Engineer: Which surface of the target, a bacterial MoaD/ThiS family protein, does this nanobody cover?

Target: MSVRVKLPPILQEPSGGVEAPEVTGRTVGECLESLEAQFPGIKDHLFDRQGKLLRIYGIYLDADGLRPIELDTTVRDGDEIVILNFLMGG

Starting nanobody: QVQLVESGGGLVQPGGSLRLSCAASGFSFSSDYDIIMGWFRQAPGQGLEAVAAILIGGGTTYYADSVKGRFTISRDNSKNTLYLQMNSLRAEDTAVYYCAAKIYDADDGELIGEYWGQGTLVTVSS

Backbone model:
């Protein structure tokens, strides 16, 4: 299964400049673990020490536009997970 | 139930101005909640992009670099309405503009809900 994670510009430094890395997983959470395996430390930019998503970010599936998602939301082959910086961080 | 309703979109010439409104219902800007609101846009053939945001309680504002100095986010708590004043519009500002809100419980910091409007189309063309 191949899924892309589109990163906001502030997260493209931890990804080494890759805008939409390909990941694997059956859920959004699993896809973010795959992302962490590719770019160690990237989840520390997204989540606090209690594992909660930082308020500045939103996570969405592009297939349905603006539909908000949970980490246990199921993903399908070819989906794109979009991470937006709500507060524009930079 | 929470609703966000955008208005004020339309056709405008380059260099022109528009003011978008987002009327909120189902919650109050004057509540004890921590509320983050913002404007997002999606241009034809492009992904969703953050434009501007405001922390409702304190009024702190944030802008994308592409709109700084041209767009102003604001709100009127008595009207429960968020605004986006768009000046010096350019063709690349053409998009559907969405209003969104993230509402948090002030005591424990948990997300109560995230809500989006239906969008309003802004077209900047000669």
């Amino acid at each position: 299964m191949s899924v892309r994670v589109k990163l906001p510009p502030i997260l493209q430094e931890p990804s080494g400049g890759v805008e939409a890395p390909e990941v694997t997983g059956r859920t959004v959470g699993e896809c973010l673990e795959s992302l962490e395996a590719q770019f160690p430390g990237i989840k520390d930019h997204l989540f606090d020490r209690q594992g909660k998503l930082l308020r500045i970010y939103g996570i969405y599936l592009d297939a349905d536009g603006l539909r908000p998602i949970e980490l246990d939301t199921t993903v399908r082959d070819g989906d794109e997970i979009v991470i937006l910086n709500f507060l524009m961080g930079g | 139930q929470v609703q966000l309703v955008e208005s004020g979109g339309g056709l405008v010439q380059p260099g022109g101005s528009l003011r978008l409104s987002c009327a909120a219902s189902g919650f109050s800007f004057s509540s004890d909640y921590d509320i983050i609101m913002g404007w997002f846009r999606q241009a034809p053939g492009q992904g969703l992009e953050a434009v501007a945001a405001i922390l409702i309680g304190g009024g702190t504002t944030y802008y994308a670099d592409s709109v700084k100095g041209r767009f102003t986010i604001s709100r009127d708590n008595s009207k429960n309405t968020l605004y986006l004043q768009m000046n010096s519009l350019r063709a690349e500002d053409t998009a559907v503009y969405y209003c969104a809100a993230k509402i948090y419980d002030a005591d424990d910091g948990e997300l109560i809900g995230e809500y989006w409007g239906q969008g309003t189309l802004v077209t900047v063309s000669s």

Analyst: It covers a hydrophobic stretch near the target's C-terminus, including Phe86, Leu87 and Met88, and a neighbouring target patch bearing Lys52, Arg55, Tyr60 and Leu66. Numbering is sequential along each chain, without an antibody scheme. The structures are computed, so every binding effect is a prediction, not a measurement.

Engineer: Binder Tyr62 in CDR2 rests against target Leu87 and Met88, and Ala100 in CDR3 against target Phe86. Assume Tyr62Thr+Ala100Tyr is introduced. Does binding drop?

Analyst: Yes, it is predicted to drop. No reliable pose emerges to show why.

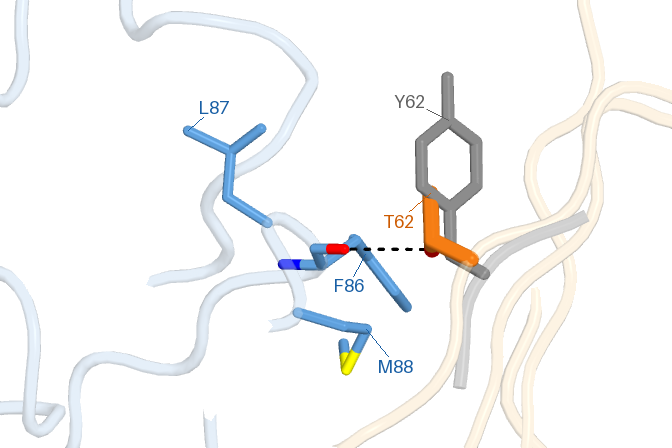
Tyr62Thr near target Phe86, Leu87 and Met88, with the old side chain gray, the new orange and the target blue. The close-ups each come from a single predicted structure, whose polar contacts are dashed; the text follows the consensus of the predictions, so the two can differ.

Engineer: Binder Ile36 in CDR1 grazes target Arg55, Phe86 and Leu87. Would Ile36Glu+Tyr62Ile outcompete the parent?

Analyst: No, it is expected to lose. Its placement is uncertain, though a charge beside hydrophobic residues may be costly.

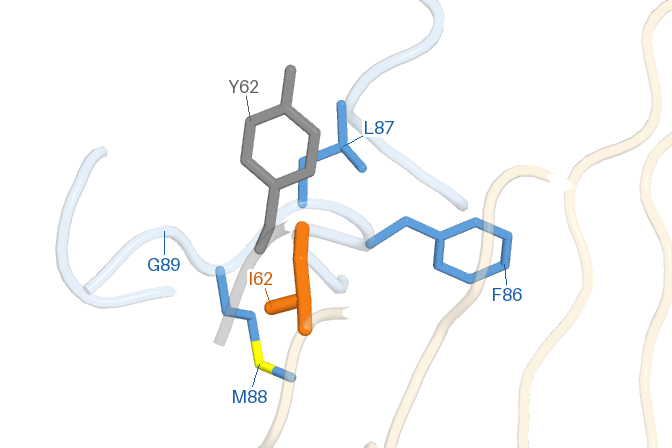
Tyr62Ile near target Phe86, Leu87 and Met88.

Engineer: In CDR3, Glu110 forms a salt bridge with target Lys52, while Glu114 hydrogen-bonds to target Tyr60 and touches target Pro68. Does Tyr62Phe+Glu110Trp+Glu114Leu strengthen binding?

Analyst: No, predicted binding weakens, without a clear pose. Losing those polar partnerships may contribute.

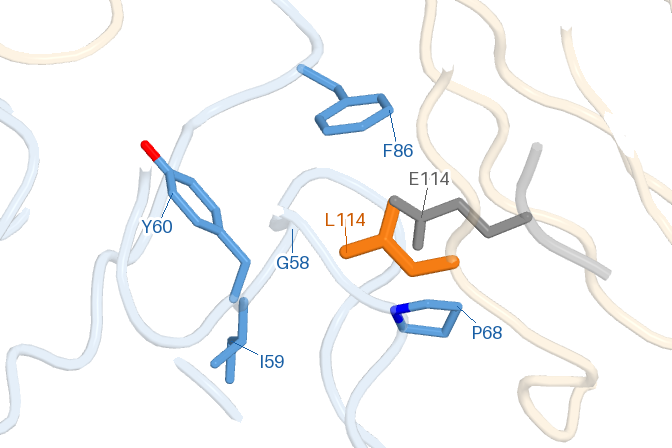
Glu114Leu near target Tyr60 and Pro68.

Engineer: Tyr104 in CDR3 lies against target Arg55. Would I regret ordering Tyr62Gly+Tyr104Asp?

Analyst: Not really; modelled binding is about unchanged, so the parent stays. Asp104 makes a salt bridge with target Arg55, and Ile36 meets target Phe86, perhaps offsetting the packing that Gly62 gives up.

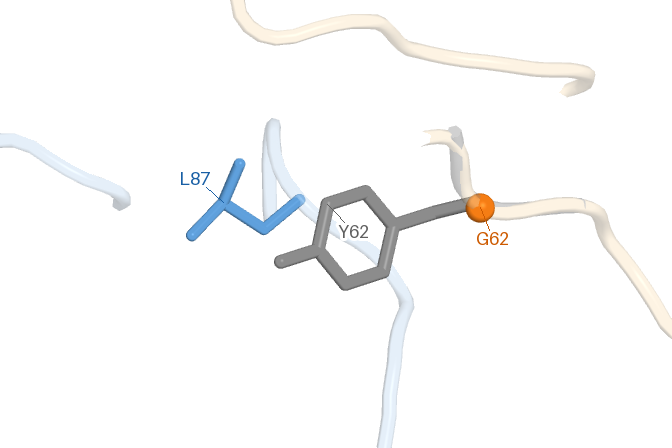
Tyr62Gly near target Leu87, with the old binder overlaid on the new pose.

Engineer: Lys102 in CDR3 hydrogen-bonds to the backbone of target Arg55 and Tyr57 and leans on target Phe86. With Lys102Arg+Glu114Asp, does binding fall?

Analyst: No, it is predicted to stay level, and the parent remains. Both replacements keep their charge and contacts, which probably explains the tie.

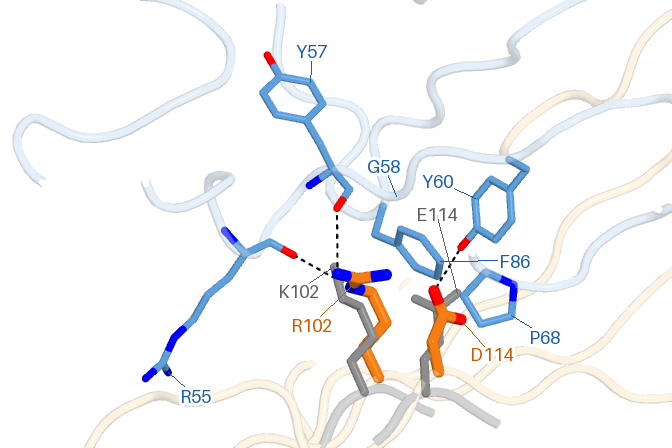
Lys102Arg+Glu114Asp near target Arg55, Tyr57, Tyr60 and Phe86.

Engineer: Leu55 in CDR2 only brushes target Leu87. Would Leu55Met+Tyr62Trp+Ala100Gly outcompete the parent?

Analyst: No, it loses in the prediction. With its geometry unresolved, no single mutation can be blamed.

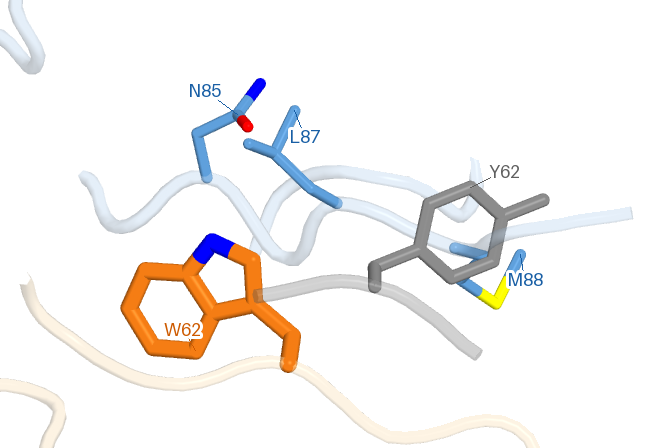
Tyr62Trp near target Asn85, Leu87 and Met88.

Engineer: Gly109 in CDR3 hardly reaches target Arg55. Does Ile36Val+Tyr104Phe+Gly109Tyr bring stronger binding?

Analyst: No, computed binding weakens, and there are no dependable contacts to explain it.

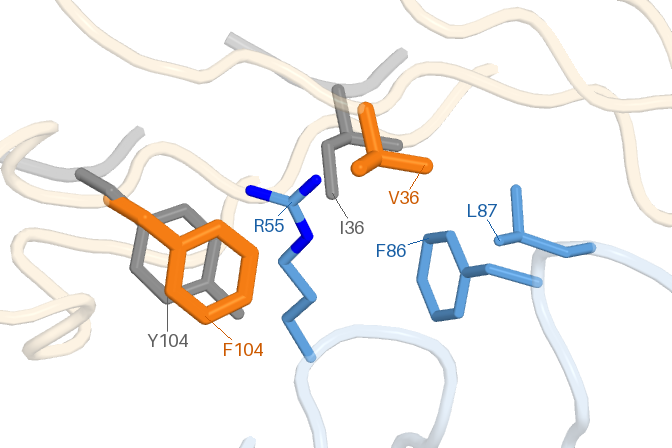
Ile36Val+Tyr104Phe near target Arg55, Phe86 and Leu87.

Engineer: Would I regret Tyr62Trp alone, enlarging the ring that meets target Leu87 and Met88?

Analyst: Probably; predicted binding gets worse. The pose is uncertain, but tryptophan may be too bulky here.

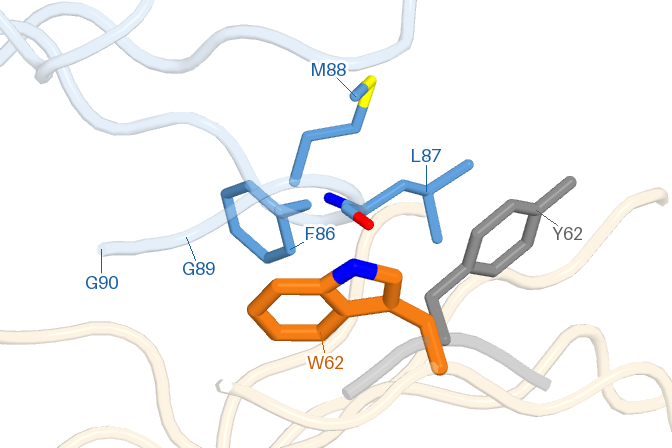
Tyr62Trp near target Phe86 through Gly90.

Engineer: Ala53 in CDR2 touches target Leu87. Assume Ala53Ser+Lys102Arg+Glu114Asp goes in. Does binding drop?

Analyst: No, it is predicted to rise, and this becomes the parent. Ser53 hydrogen-bonds to the backbone of target Phe86 and touches target Met88. Ile36 gains packing against target Phe86, while Arg102 bonds to target Tyr57 but not Arg55. The other two mutations were neutral together, so serine appears to make the difference, probably by offering the backbone a hydroxyl.

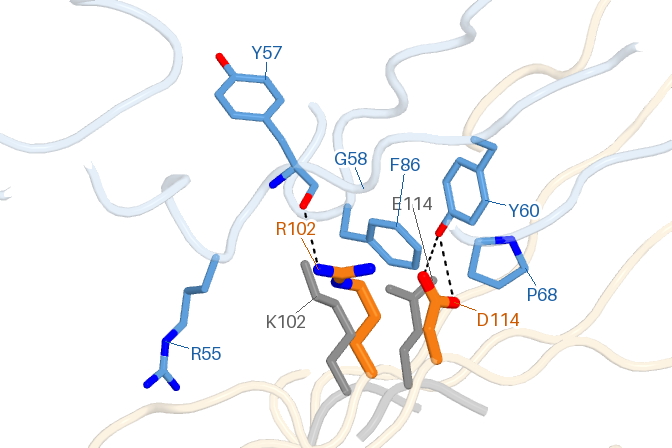
Lys102Arg+Glu114Asp near target Tyr57, Tyr60, Pro68 and Phe86.

Engineer: Binder Gly109 and Glu110 now just skim target Arg55 and Lys52, respectively. Would Ser53Ala+Gly109Pro+Glu110His outcompete this parent?

Analyst: No, it is expected to lose, with no settled pose. Removing serine's backbone bond could matter, as could constraining the loop with proline.

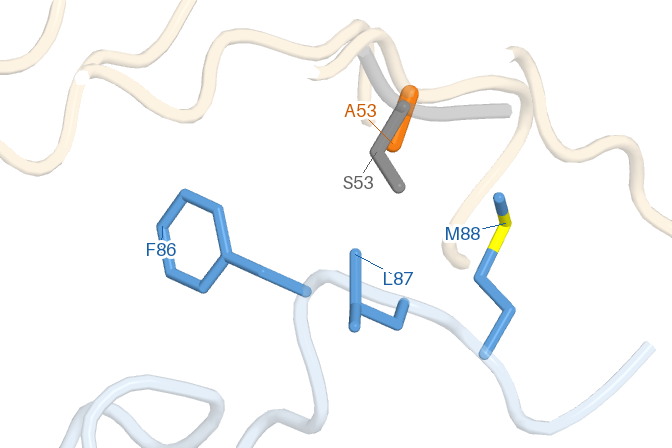
Ser53Ala near target Phe86, Leu87 and Met88.

Engineer: Binder Tyr62 still meets target Leu87 and Met88, while Ala100 scarcely reaches target Phe86. Does Tyr62Thr+Ala100Tyr strengthen binding in this parent?

Analyst: Yes, stronger binding is predicted, and both mutations carry forward. Tyr100 packs against target Phe86 and bonds to its backbone, while Thr62 keeps contact with target Leu87. Ser53 shifts its backbone bond to target Leu87, Ile36 moves from target Phe86 to Met88, and binder Asp34 loses a salt bridge with target Arg55. The same pair hurt the starting design, so the intervening mutations may let the new ring settle in.

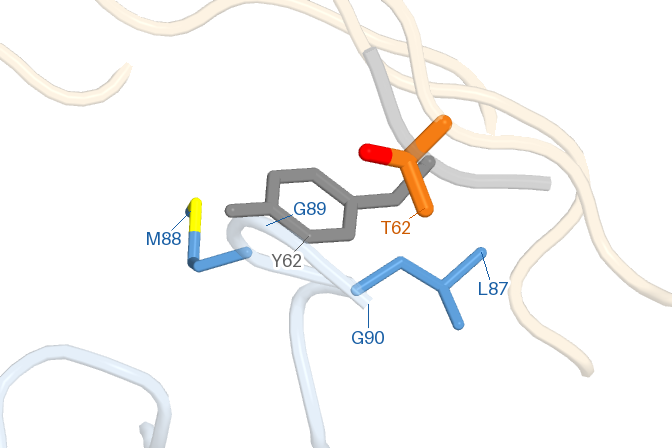
Tyr62Thr near target Leu87, Met88 and Gly89.

Engineer: Asp34 in CDR1 now grazes target Arg55, Ser53 bonds to target Leu87, and Asp114 to target Tyr60. Would I regret Asp34Glu+Ser53Ala+Asp114Glu?

Analyst: Probably; modelled binding gets far worse, with no trustworthy pose. The missing hydroxyl is again a suspect, though the longer acids may also fit poorly.

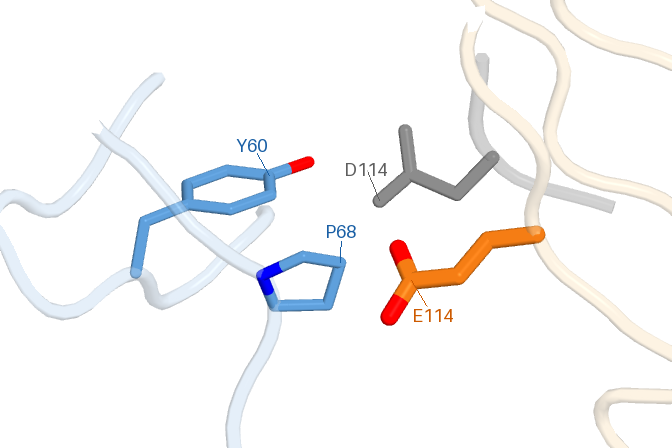
Asp114Glu near target Tyr60 and Pro68.

Engineer: Binder Ile36 sits against target Met88. Assume Ile36Leu is introduced. Does binding decline?

Analyst: No, it is predicted to rise, making this the parent. Leu36 keeps that contact, and Ser53 gains packing against target Leu87. Moving the side chain's branch point may improve the fit, though the contacts change too little to be sure.

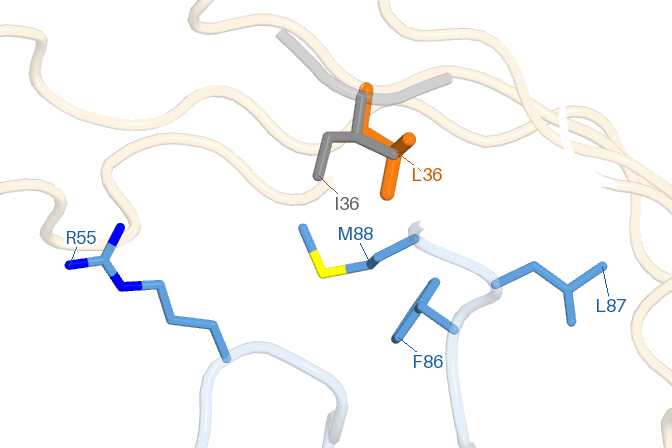
Ile36Leu near target Phe86, Leu87 and Met88.

Engineer: Binder Arg102 now bonds to target Tyr60 and the backbone of target Arg55 and Tyr57, and lies against target Phe86. In the same loop, Asp108 has no steady contact and Gly109 brushes target Arg55. Would Arg102Phe+Asp108Glu+Gly109Val outcompete the parent?

Analyst: No, it is expected to lose by a wide margin. Its placement is unclear. Phenylalanine cannot supply arginine's hydrogen bonds, but the other mutations may share the blame.

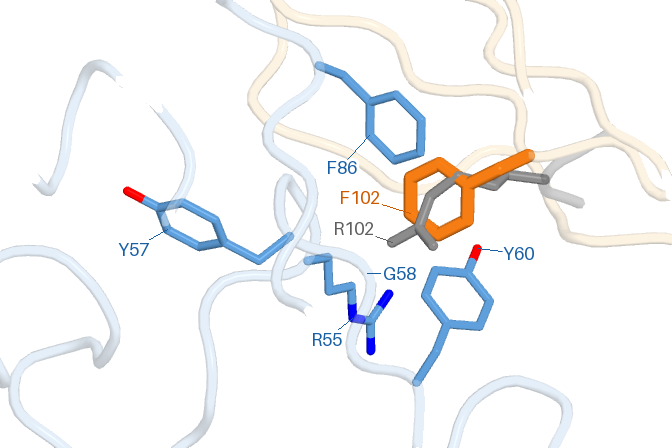
Arg102Phe near target Arg55, Tyr57, Tyr60 and Phe86.

Engineer: Does Arg102Ser alone, at that same site, bring stronger binding?

Analyst: No, computed binding weakens greatly. Ser102 loses the hydrogen bonds and hardly reaches target Phe86, while Tyr104 loses its backbone bond to target Arg55 and its contact with target Met88. Binder Thr60 and Thr62 gain contacts along the target's tail, apparently too little compensation for so short a side chain.

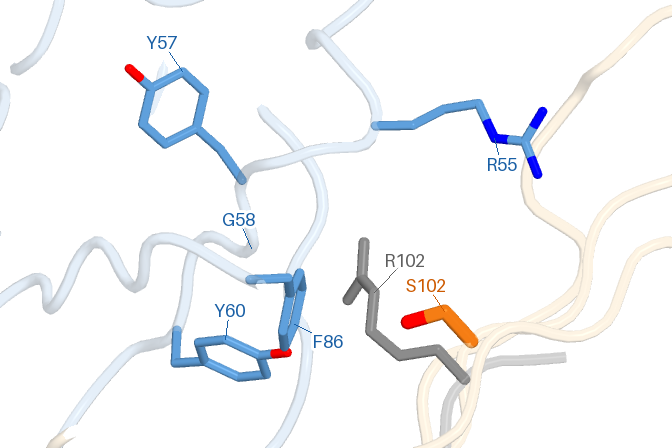
Arg102Ser near target Arg55, Tyr57, Tyr60 and Phe86.

Engineer: Binder Asp114 bonds to target Tyr60 and nestles against it and target Pro68. Would I regret Asp114Tyr?

Analyst: Probably; predicted binding is far worse. Tyr114 keeps only the proline contact, suggesting that a bulky ring cannot replace the carboxylate as a partner for target Tyr60.

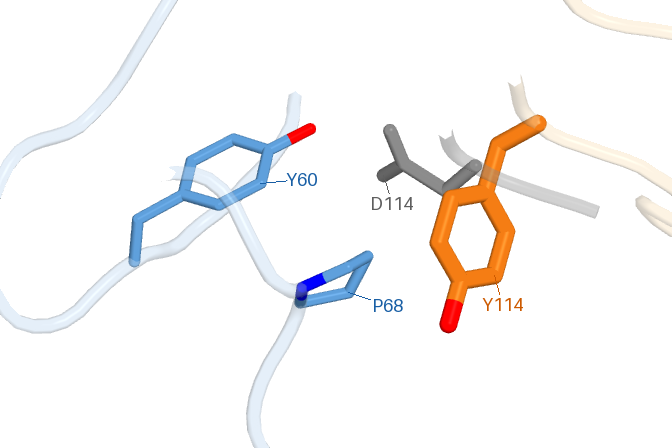
Asp114Tyr near target Tyr60 and Pro68.

Engineer: Assume Arg102Met replaces the hydrogen-bonding arginine beside target Phe86. Does binding drop?

Analyst: Yes, it is predicted to drop sharply. Met102 still packs against target Phe86, but the hydrogen bonds vanish, and Tyr104 loses the same contacts as with serine. Length and packing seem insufficient without a charged, hydrogen-donating tip.

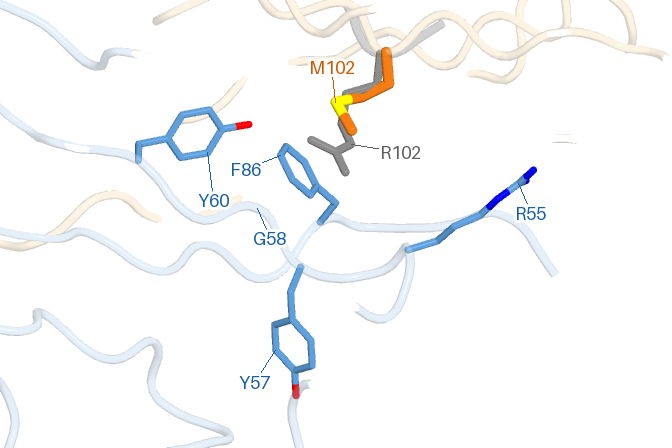
Arg102Met near target Arg55, Tyr57, Tyr60 and Phe86.

Engineer: Which design comes out best?

Analyst: The one carrying Ile36Leu+Ala53Ser+Tyr62Thr+Ala100Tyr+Lys102Arg+Glu114Asp. It is predicted to bind far better than the start, with moderate confidence in its interface.

Its sequence: QVQLVESGGGLVQPGGSLRLSCAASGFSFSSDYDILMGWFRQAPGQGLEAVASILIGGGTTTYADSVKGRFTISRDNSKNTLYLQMNSLRAEDTAVYYCYARIYDADDGELIGDYWGQGTLVTVSS

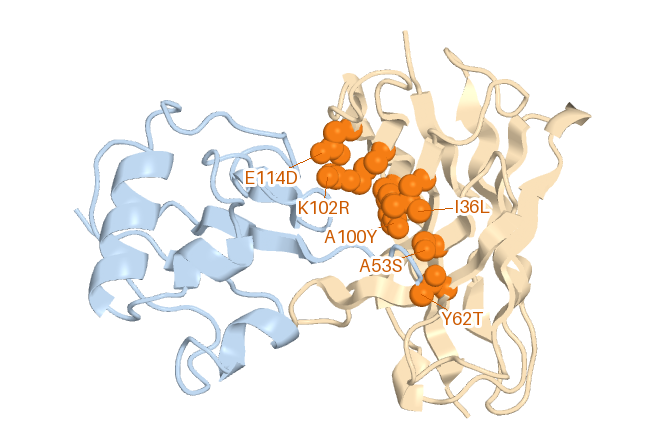
The final complex, with the target pale blue, the binder pale orange and the changed side chains as orange spheres.

Engineer: What does this target want from a binder?

Analyst: The predictions favor covering its hydrophobic stretch while hydrogen-bonding to its backbone. The binder's framework residues Phe40, Leu48 and Trp116, never varied here, cover target Leu66, Leu84 and Phe86. Leucine at binder position 36 suits target Met88, and serine at 53 supplies a backbone bond. Threonine at 62 and tyrosine at 100 are favored as a pair, but only in the parent already carrying Ser53, Arg102 and Asp114.

On the polar side, they favor a long, positive hydrogen-bond donor at binder position 102 and an acid at 114 facing target Tyr60. They disfavor short or nonpolar residues at 102, tyrosine at 114 and, at least in the starting design, tryptophan at 62.